# Mutations in a minibinder against an NTF2 fold immunity protein

## The starting interface

The starting design was an 86-residue minibinder directed at an NTF2 fold immunity protein from Iodobacter, whose sequence here may represent a single domain.

Target: MDKEFMTAFLSEMLDWEDWFDNIRKSESYKNDVSNQSSSKAEAKEKAKAIIDKYLSIKAISKNGEAFLAVLPTARPRYFSQEIVTIEEDGKKIKVITRNTKSPKARIMYVLLKGESGLKINEIYSSYADQEWDKKSSL

Starting binder: MSLEEKYIKAFEKELKKAKTSEEYKKLFKKYFKKLKKLAKDKELKEDIQYKIEDVDGYNFDDPELVEHVAHQVKIAIIYVVIDLKQ

Backbone model:
């Protein structure tokens, strides 16, 4: 269902973010270019698997490729989000989240219902109730 | 020119001059510390403090990490400018 789909996506991305951020800070990563290259390749492969599972073809092109090019991680975690509202409108579902540690940071995920199930099709962000802007990454 | 555009341009000019991991660390910490001091919102200050701590833990010989943290600085500038207008 809509909530379960979004919860699964956010959980998988949060696990990836936490895992890779810890790798970036490890001595083995910082001190060895070979470890950097192999760890980035693994991080990209894992993130791509999640992106391919949850994003539409449009969103992969618009948001997923930019994410995979940079492999962003942060604290507070980007993907530590709670669902605030879900609004269904025909084939479109608007899911609004906010960051659990920075609650003025909100994301809107626009999902499409298709024959193969739900996909994230568009992603927007807002800070401090400013207008929604299209995101260029996840 | 808006305040955030002015700050972002100044940051980008300094970013082009940095070349070593230590130079990137000093630059990123300089901007995050200034932004933390300017911010009024407690949660925003705490968010920026996390960024400062993360910078200490990174090696910026990794160019994707440089790009990512530079983006974080620009986002923090935008958020602080919004905060100051509240």

The binder's third helix lay along the target loop containing Arg75 and Pro76. The binder loop that followed met a largely basic patch comprising Arg24, Lys25, Lys30 and Lys40, and the fourth helix ran past target residues Val70 to Thr73 toward Tyr127.

All structures and binding outcomes reported here were predicted by computation, and none was measured. Each mutant was built from and compared with the template, meaning the best design up to that point.

## Tyr58 and the third helix

Y58K made the modelled interaction much weaker. The binder's Tyr58 had hydrogen-bonded to target Asp21 and rested against Arg24 and Lys25, whereas the mutant could not be placed reliably. Lysine lacks the flat ring and would add positive charge beside two basic residues, either of which could explain the loss.

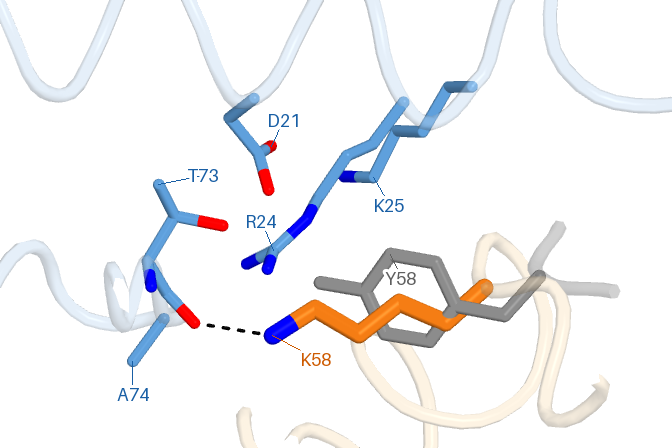
Y58K near target Asp21, Arg24 and Lys25, with the old side chain in gray, the new one in orange and target residues in blue. In every panel, a dashed line is a polar contact in that particular model; the text counts only contacts that most of the models share.

With Y58Q+L65F, predicted affinity decreased sharply. Binder Phe65 still met target Arg24, as leucine had, but Gln58 only grazed Lys25. The binder shifted, losing its Glu53 salt bridge to Arg75 and two hydrogen bonds to the target backbone. A neutral amide may have been a poor substitute for the ring, although the phenylalanine could also have contributed.

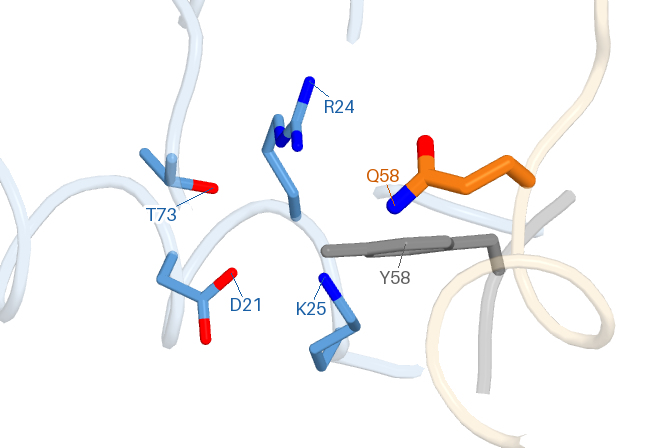
Y58Q beside target Asp21, Arg24 and Lys25.

Y50L+D54E was computed to be highly unfavorable. In the template, binder Tyr50 lay against target Arg75 and Pro76, while Asp54 formed salt bridges with Lys25 and Arg75 and hydrogen-bonded to the Arg75 backbone. No dependable complex emerged for the mutant. Its charge was unchanged, which suggested that shape or reach mattered at one or both positions.

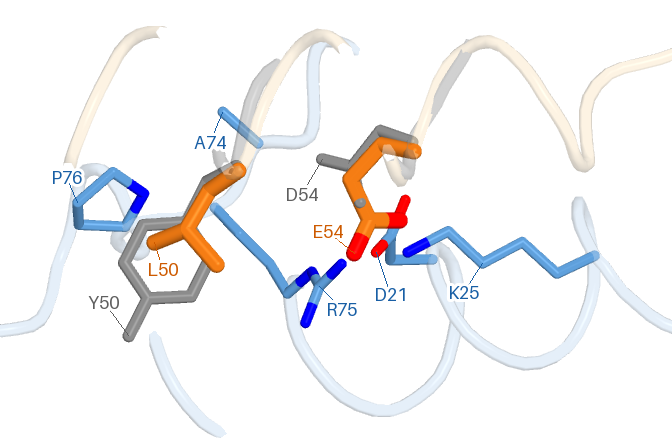
Y50L+D54E laid onto the template's pose, near target Lys25, Arg75 and Pro76.

Computed binding went down steeply for D54E+D62M. The binder adopted a different orientation, with Glu54 pairing with target Arg24 in place of Lys25 and Arg75. Binder Asp62 had hydrogen-bonded to Tyr29 and formed a salt bridge with Lys40, but uncharged Met62 found no lasting partner. Either disruption could have dislodged the binder.

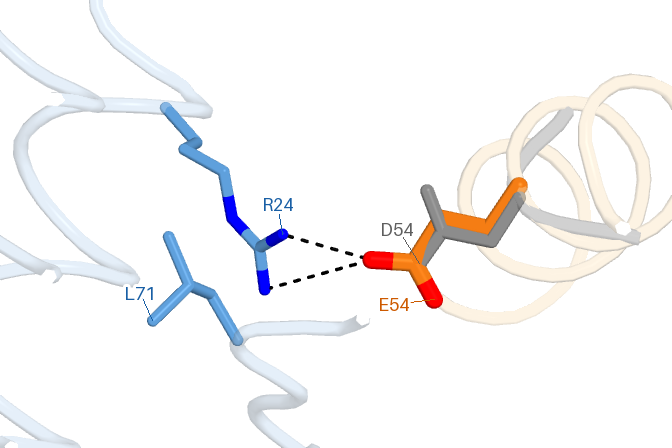
D54E near target Arg24 and Leu71, with the old binder laid onto the new pose.

## The connecting loop and its flanking helices

D61N increased predicted affinity. Asp61, in the binder loop, had made no persistent contact, whereas Asn61 hydrogen-bonded to target Gln36 and the backbone of Lys30. Asparagine is nearly the same size as aspartate but can donate hydrogen bonds, which probably allowed it to engage these partners. This mutant became the template.

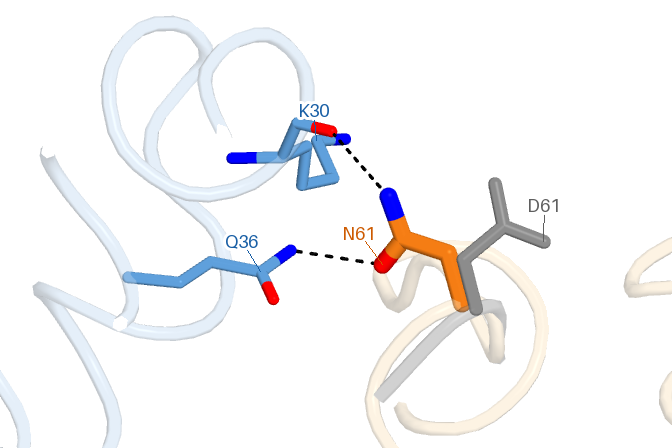
D61N beside target Lys30 and Gln36.

D47I+K51T left computed binding about the same. On the third helix, Ile47 kept aspartate's contact with target Pro76 and touched Ser102 without the former hydrogen bond. Thr51 scarcely reached Arg75, whose backbone Lys51 had bonded to. Elsewhere, binder Asp62 gained packing against Gln36 and Lys40, and binder Gln72 lost its hydrogen bond to Thr73. Gains and losses may have balanced, and the template was retained.

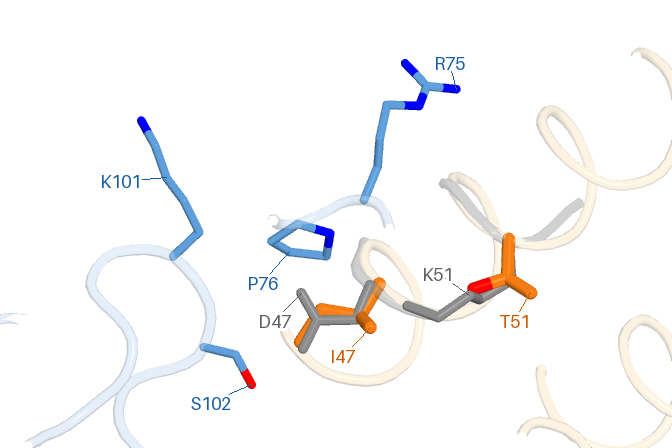
D47I+K51T near target Arg75, Pro76 and Ser102.

The modelled interaction became far weaker with Y58G+Y79V, and the binder's position was uncertain. Glycine removed the side chain that had engaged target Asp21, Arg24 and Lys25, while valine replaced the fourth-helix ring that had rested on Tyr127. The result agreed with the earlier losses at position 58 but did not isolate the role of Tyr79.

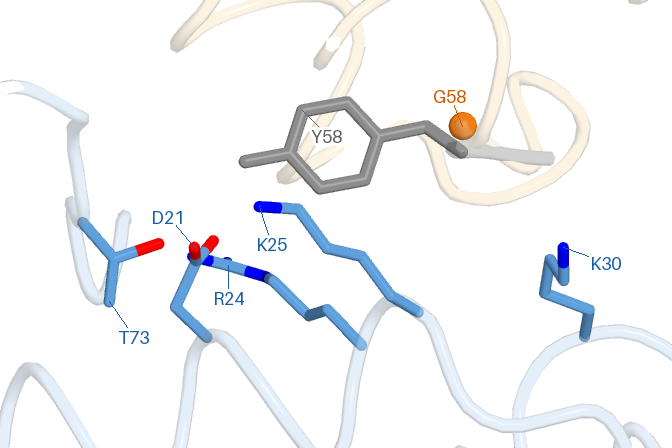
Y58G laid onto the template's pose, near target Asp21, Arg24 and Lys25.

For D47W, predicted affinity was essentially unchanged. Trp47 lay against target Pro76 and Ser102 without aspartate's hydrogen bond. Binder Asp54 also lost its packing on Lys25, and Gln72 its bond to Thr73. Position 47 appeared to have room for a large side chain but gained nothing from the bulk, so the mutation was not kept.

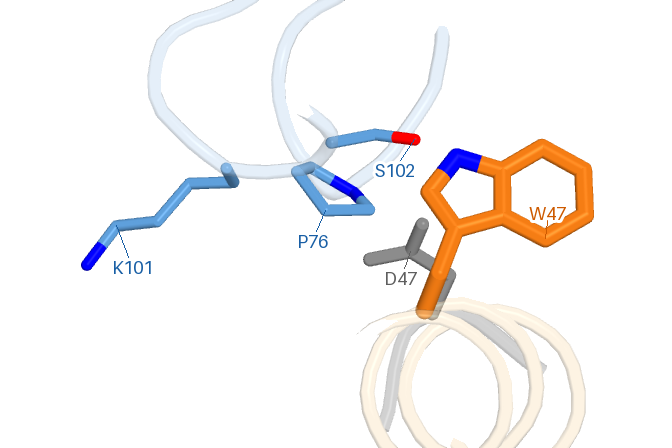
D47W beside target Pro76, Lys101 and Ser102.

## The fourth helix and its neighbors

E64N+H68S produced a large decrease in predicted affinity. Binder Glu64 had formed a salt bridge with target Lys40, and His68 had touched Val70 and Pro72 while hydrogen-bonding to the Thr73 backbone. The mutant docked differently, with Asn64 against Ala66 and Ser68 just brushing Val70. Loss of the charge, the short reach of serine, or both may have released this helix.

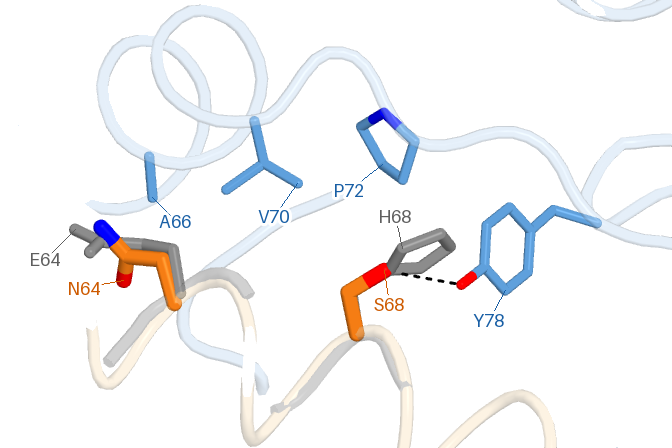
E64N+H68S near target Ala66, Val70 and Pro72, with the old binder laid onto the new pose.

L65Q sent computed binding far down. Binder Leu65 had packed against target Arg24, and Gln65 held no stable contact. Binder residues Asp54, Gly57 and Tyr58 also lost their hydrogen bonds to Arg75, Lys30 and Asp21, respectively. These wider effects suggested that the fit of leucine helped position the neighboring loop.

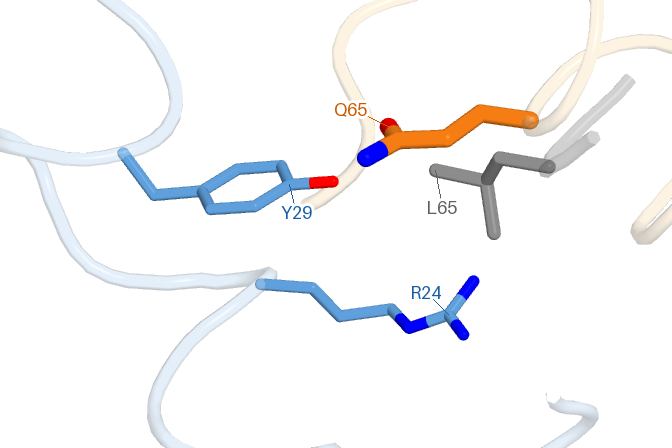
L65Q near target Arg24 and Tyr29.

Y50V+Y58A was also computed to be strongly unfavorable, and it yielded no trustworthy binding geometry. Small aliphatic groups replaced the binder rings that had covered target Arg75 and Pro76 on one side and Arg24 and Lys25 on the other. They probably offered too little surface, and alanine could not hydrogen-bond to Asp21 through its side chain.

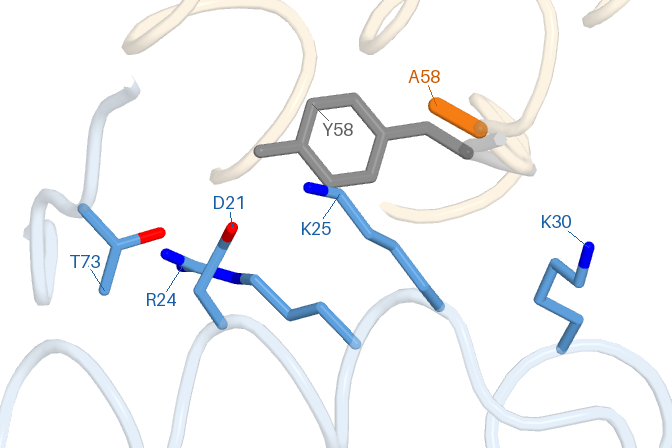
Y58A laid onto the template's pose, near target Asp21, Arg24 and Lys25.

L65I greatly weakened the modelled interaction. Where leucine had rested on target Arg24, no reliable arrangement was obtained with its isomer. Hydrophobicity alone therefore seemed insufficient. Isoleucine branches closer to the backbone and may fit the helix or interface less well, though the contacts did not establish a cause.

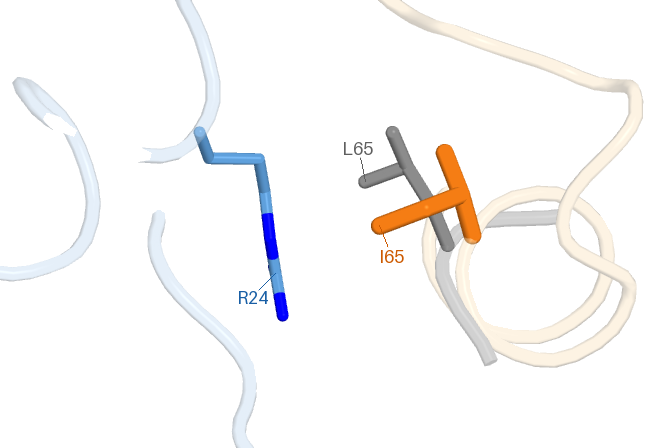
L65I beside target Arg24.

## Polar contacts across the interface

Predicted affinity fell substantially with Y50F+D54N, which could not be docked with confidence. Binder position 50 kept its ring but lost the hydroxyl, and position 54 kept its size but lost the charge that had paired with target Lys25 and Arg75. Neutralizing Asp54 removed a possible repulsion from nearby target Asp21, but the salt bridges plausibly mattered more. An effect of the missing hydroxyl could not be excluded.

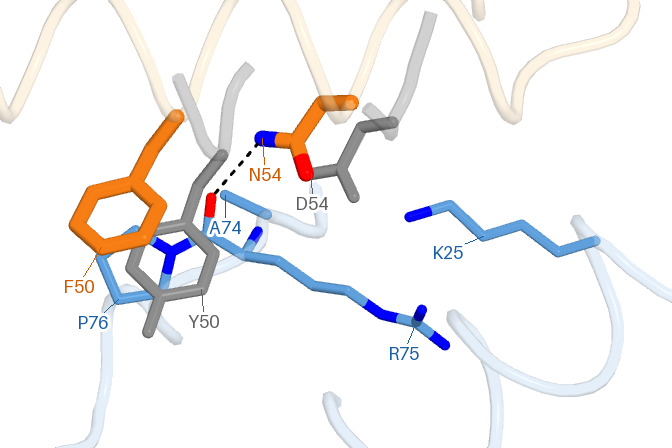
Y50F+D54N near target Lys25, Arg75 and Pro76.

N61Q lowered computed binding. Binder Asn61 had hydrogen-bonded to target Gln36 and the Lys30 backbone, and Gln61 maintained neither contact. The extra methylene probably misplaced the amide, implying that this site depended on side-chain length as well as chemistry.

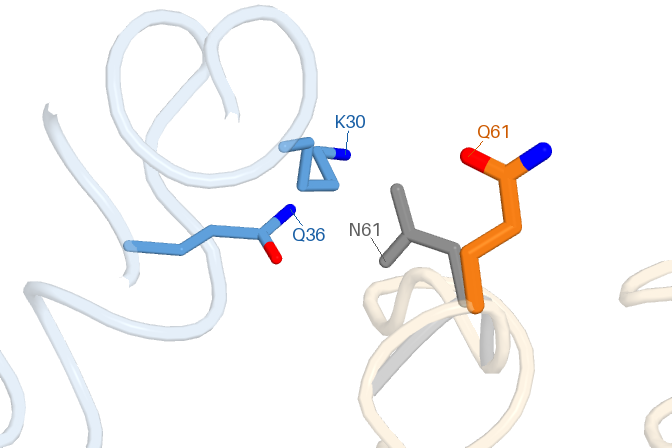
N61Q beside target Lys30 and Gln36.

With D41Q+D62P, the modelled interaction was far weaker and the binder settled in another orientation. Binder Asp41 had paired with target Lys104, and Asp62 with Lys40 and Tyr29. Neither replacement kept a regular contact. Two salt bridges were removed at once, and proline may also have distorted the loop, so the individual costs remained unresolved.

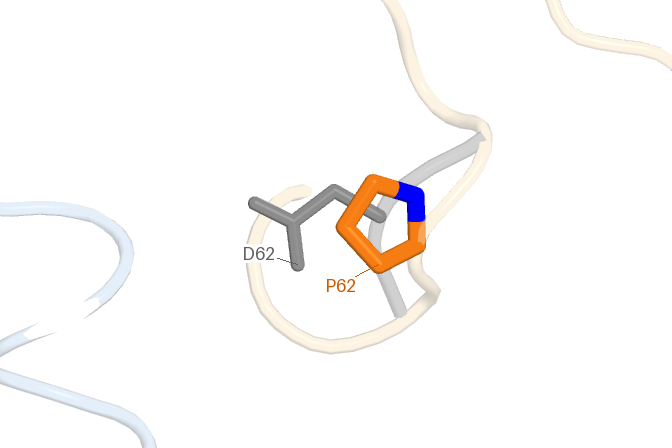
D62P, with the old binder laid onto the new pose and no target residue close enough to be drawn.

D47Q+H68N made the modelled interaction stronger. Binder Gln47 packed against both Pro76 and Ser102 of the target while preserving the Ser102 hydrogen bond, a combination that aspartate, isoleucine and tryptophan had not achieved. Asn68 gave up histidine's contact with Val70 but retained Pro72 and the bond to the Thr73 backbone. Binder Glu67 now touched Val70, and Asp62 packed against Gln36. Both amides appeared to suit their sites, although neither could be credited alone. The pair was carried into the template.

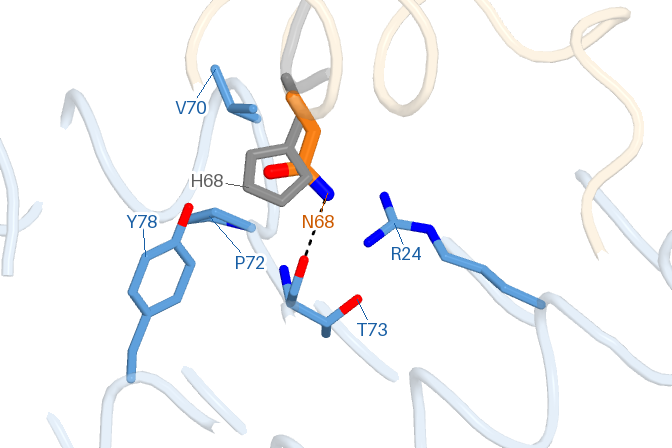
H68N near target Val70, Pro72 and Thr73.

Y50E+Q72E decreased predicted affinity by a wide margin. Binder Glu50 formed salt bridges with target Lys25 and Arg75 but lost tyrosine's contact with Pro76. Binder Gln72 had bonded to the Thr73 backbone and touched Ala74. Its glutamate replacement still bonded to Thr73 and paired with Arg24, but lay close to the similarly charged Asp21. Elsewhere, the binder's Glu53 lost its salt bridge to Arg75, and Asn61 its bond to Lys30. The added acids may have competed with existing pairs more than they reinforced them.

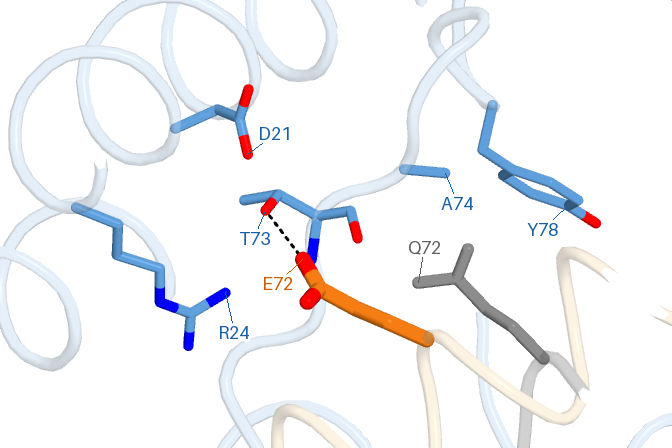
Q72E near target Asp21, Arg24 and Thr73.

## What the predictions favored

The best design carried D47Q+D61N+H68N. Its interface was modelled with confidence, and its predicted affinity was far higher than that of the starting design.

Final binder: MSLEEKYIKAFEKELKKAKTSEEYKKLFKKYFKKLKKLAKDKELKEQIQYKIEDVDGYNFNDPELVENVAHQVKIAIIYVVIDLKQ

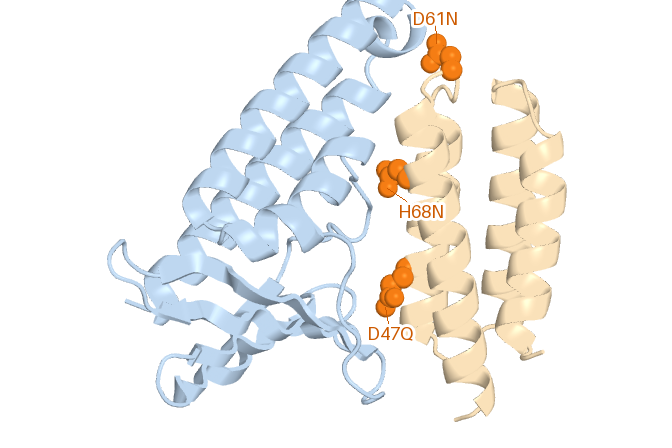
The final complex, with the target in pale blue, the binder in pale orange and the side chains that differ from the start as orange spheres.

The clearest preferences, each supported by single mutations, lay in and beside the binder loop. The predictions favored tyrosine at position 58 against target Asp21, Arg24 and Lys25, leucine at 65 against Arg24, and asparagine at 61 to bond with Lys30 and Gln36.

Evidence from paired mutations supported Tyr50 over target Arg75 and Pro76, the short acidic Asp54 between Lys25 and Arg75, and acids at 62 and 64 facing Lys40. It also favored hydrogen-bonding amides at 47, toward Ser102, and at 68, toward Thr73, although position 47 tolerated hydrophobic residues. The separate contributions of binder Asp41, Gln72 and Tyr79 remained uncertain.

The predictions argued against replacing the central tyrosines, removing acids that already had partners, or adding more acids simply because the target surface was basic. Even conservative substitutions at positions 61 and 65 reduced computed binding, so the target appeared to require matching side-chain length and shape as well as charge.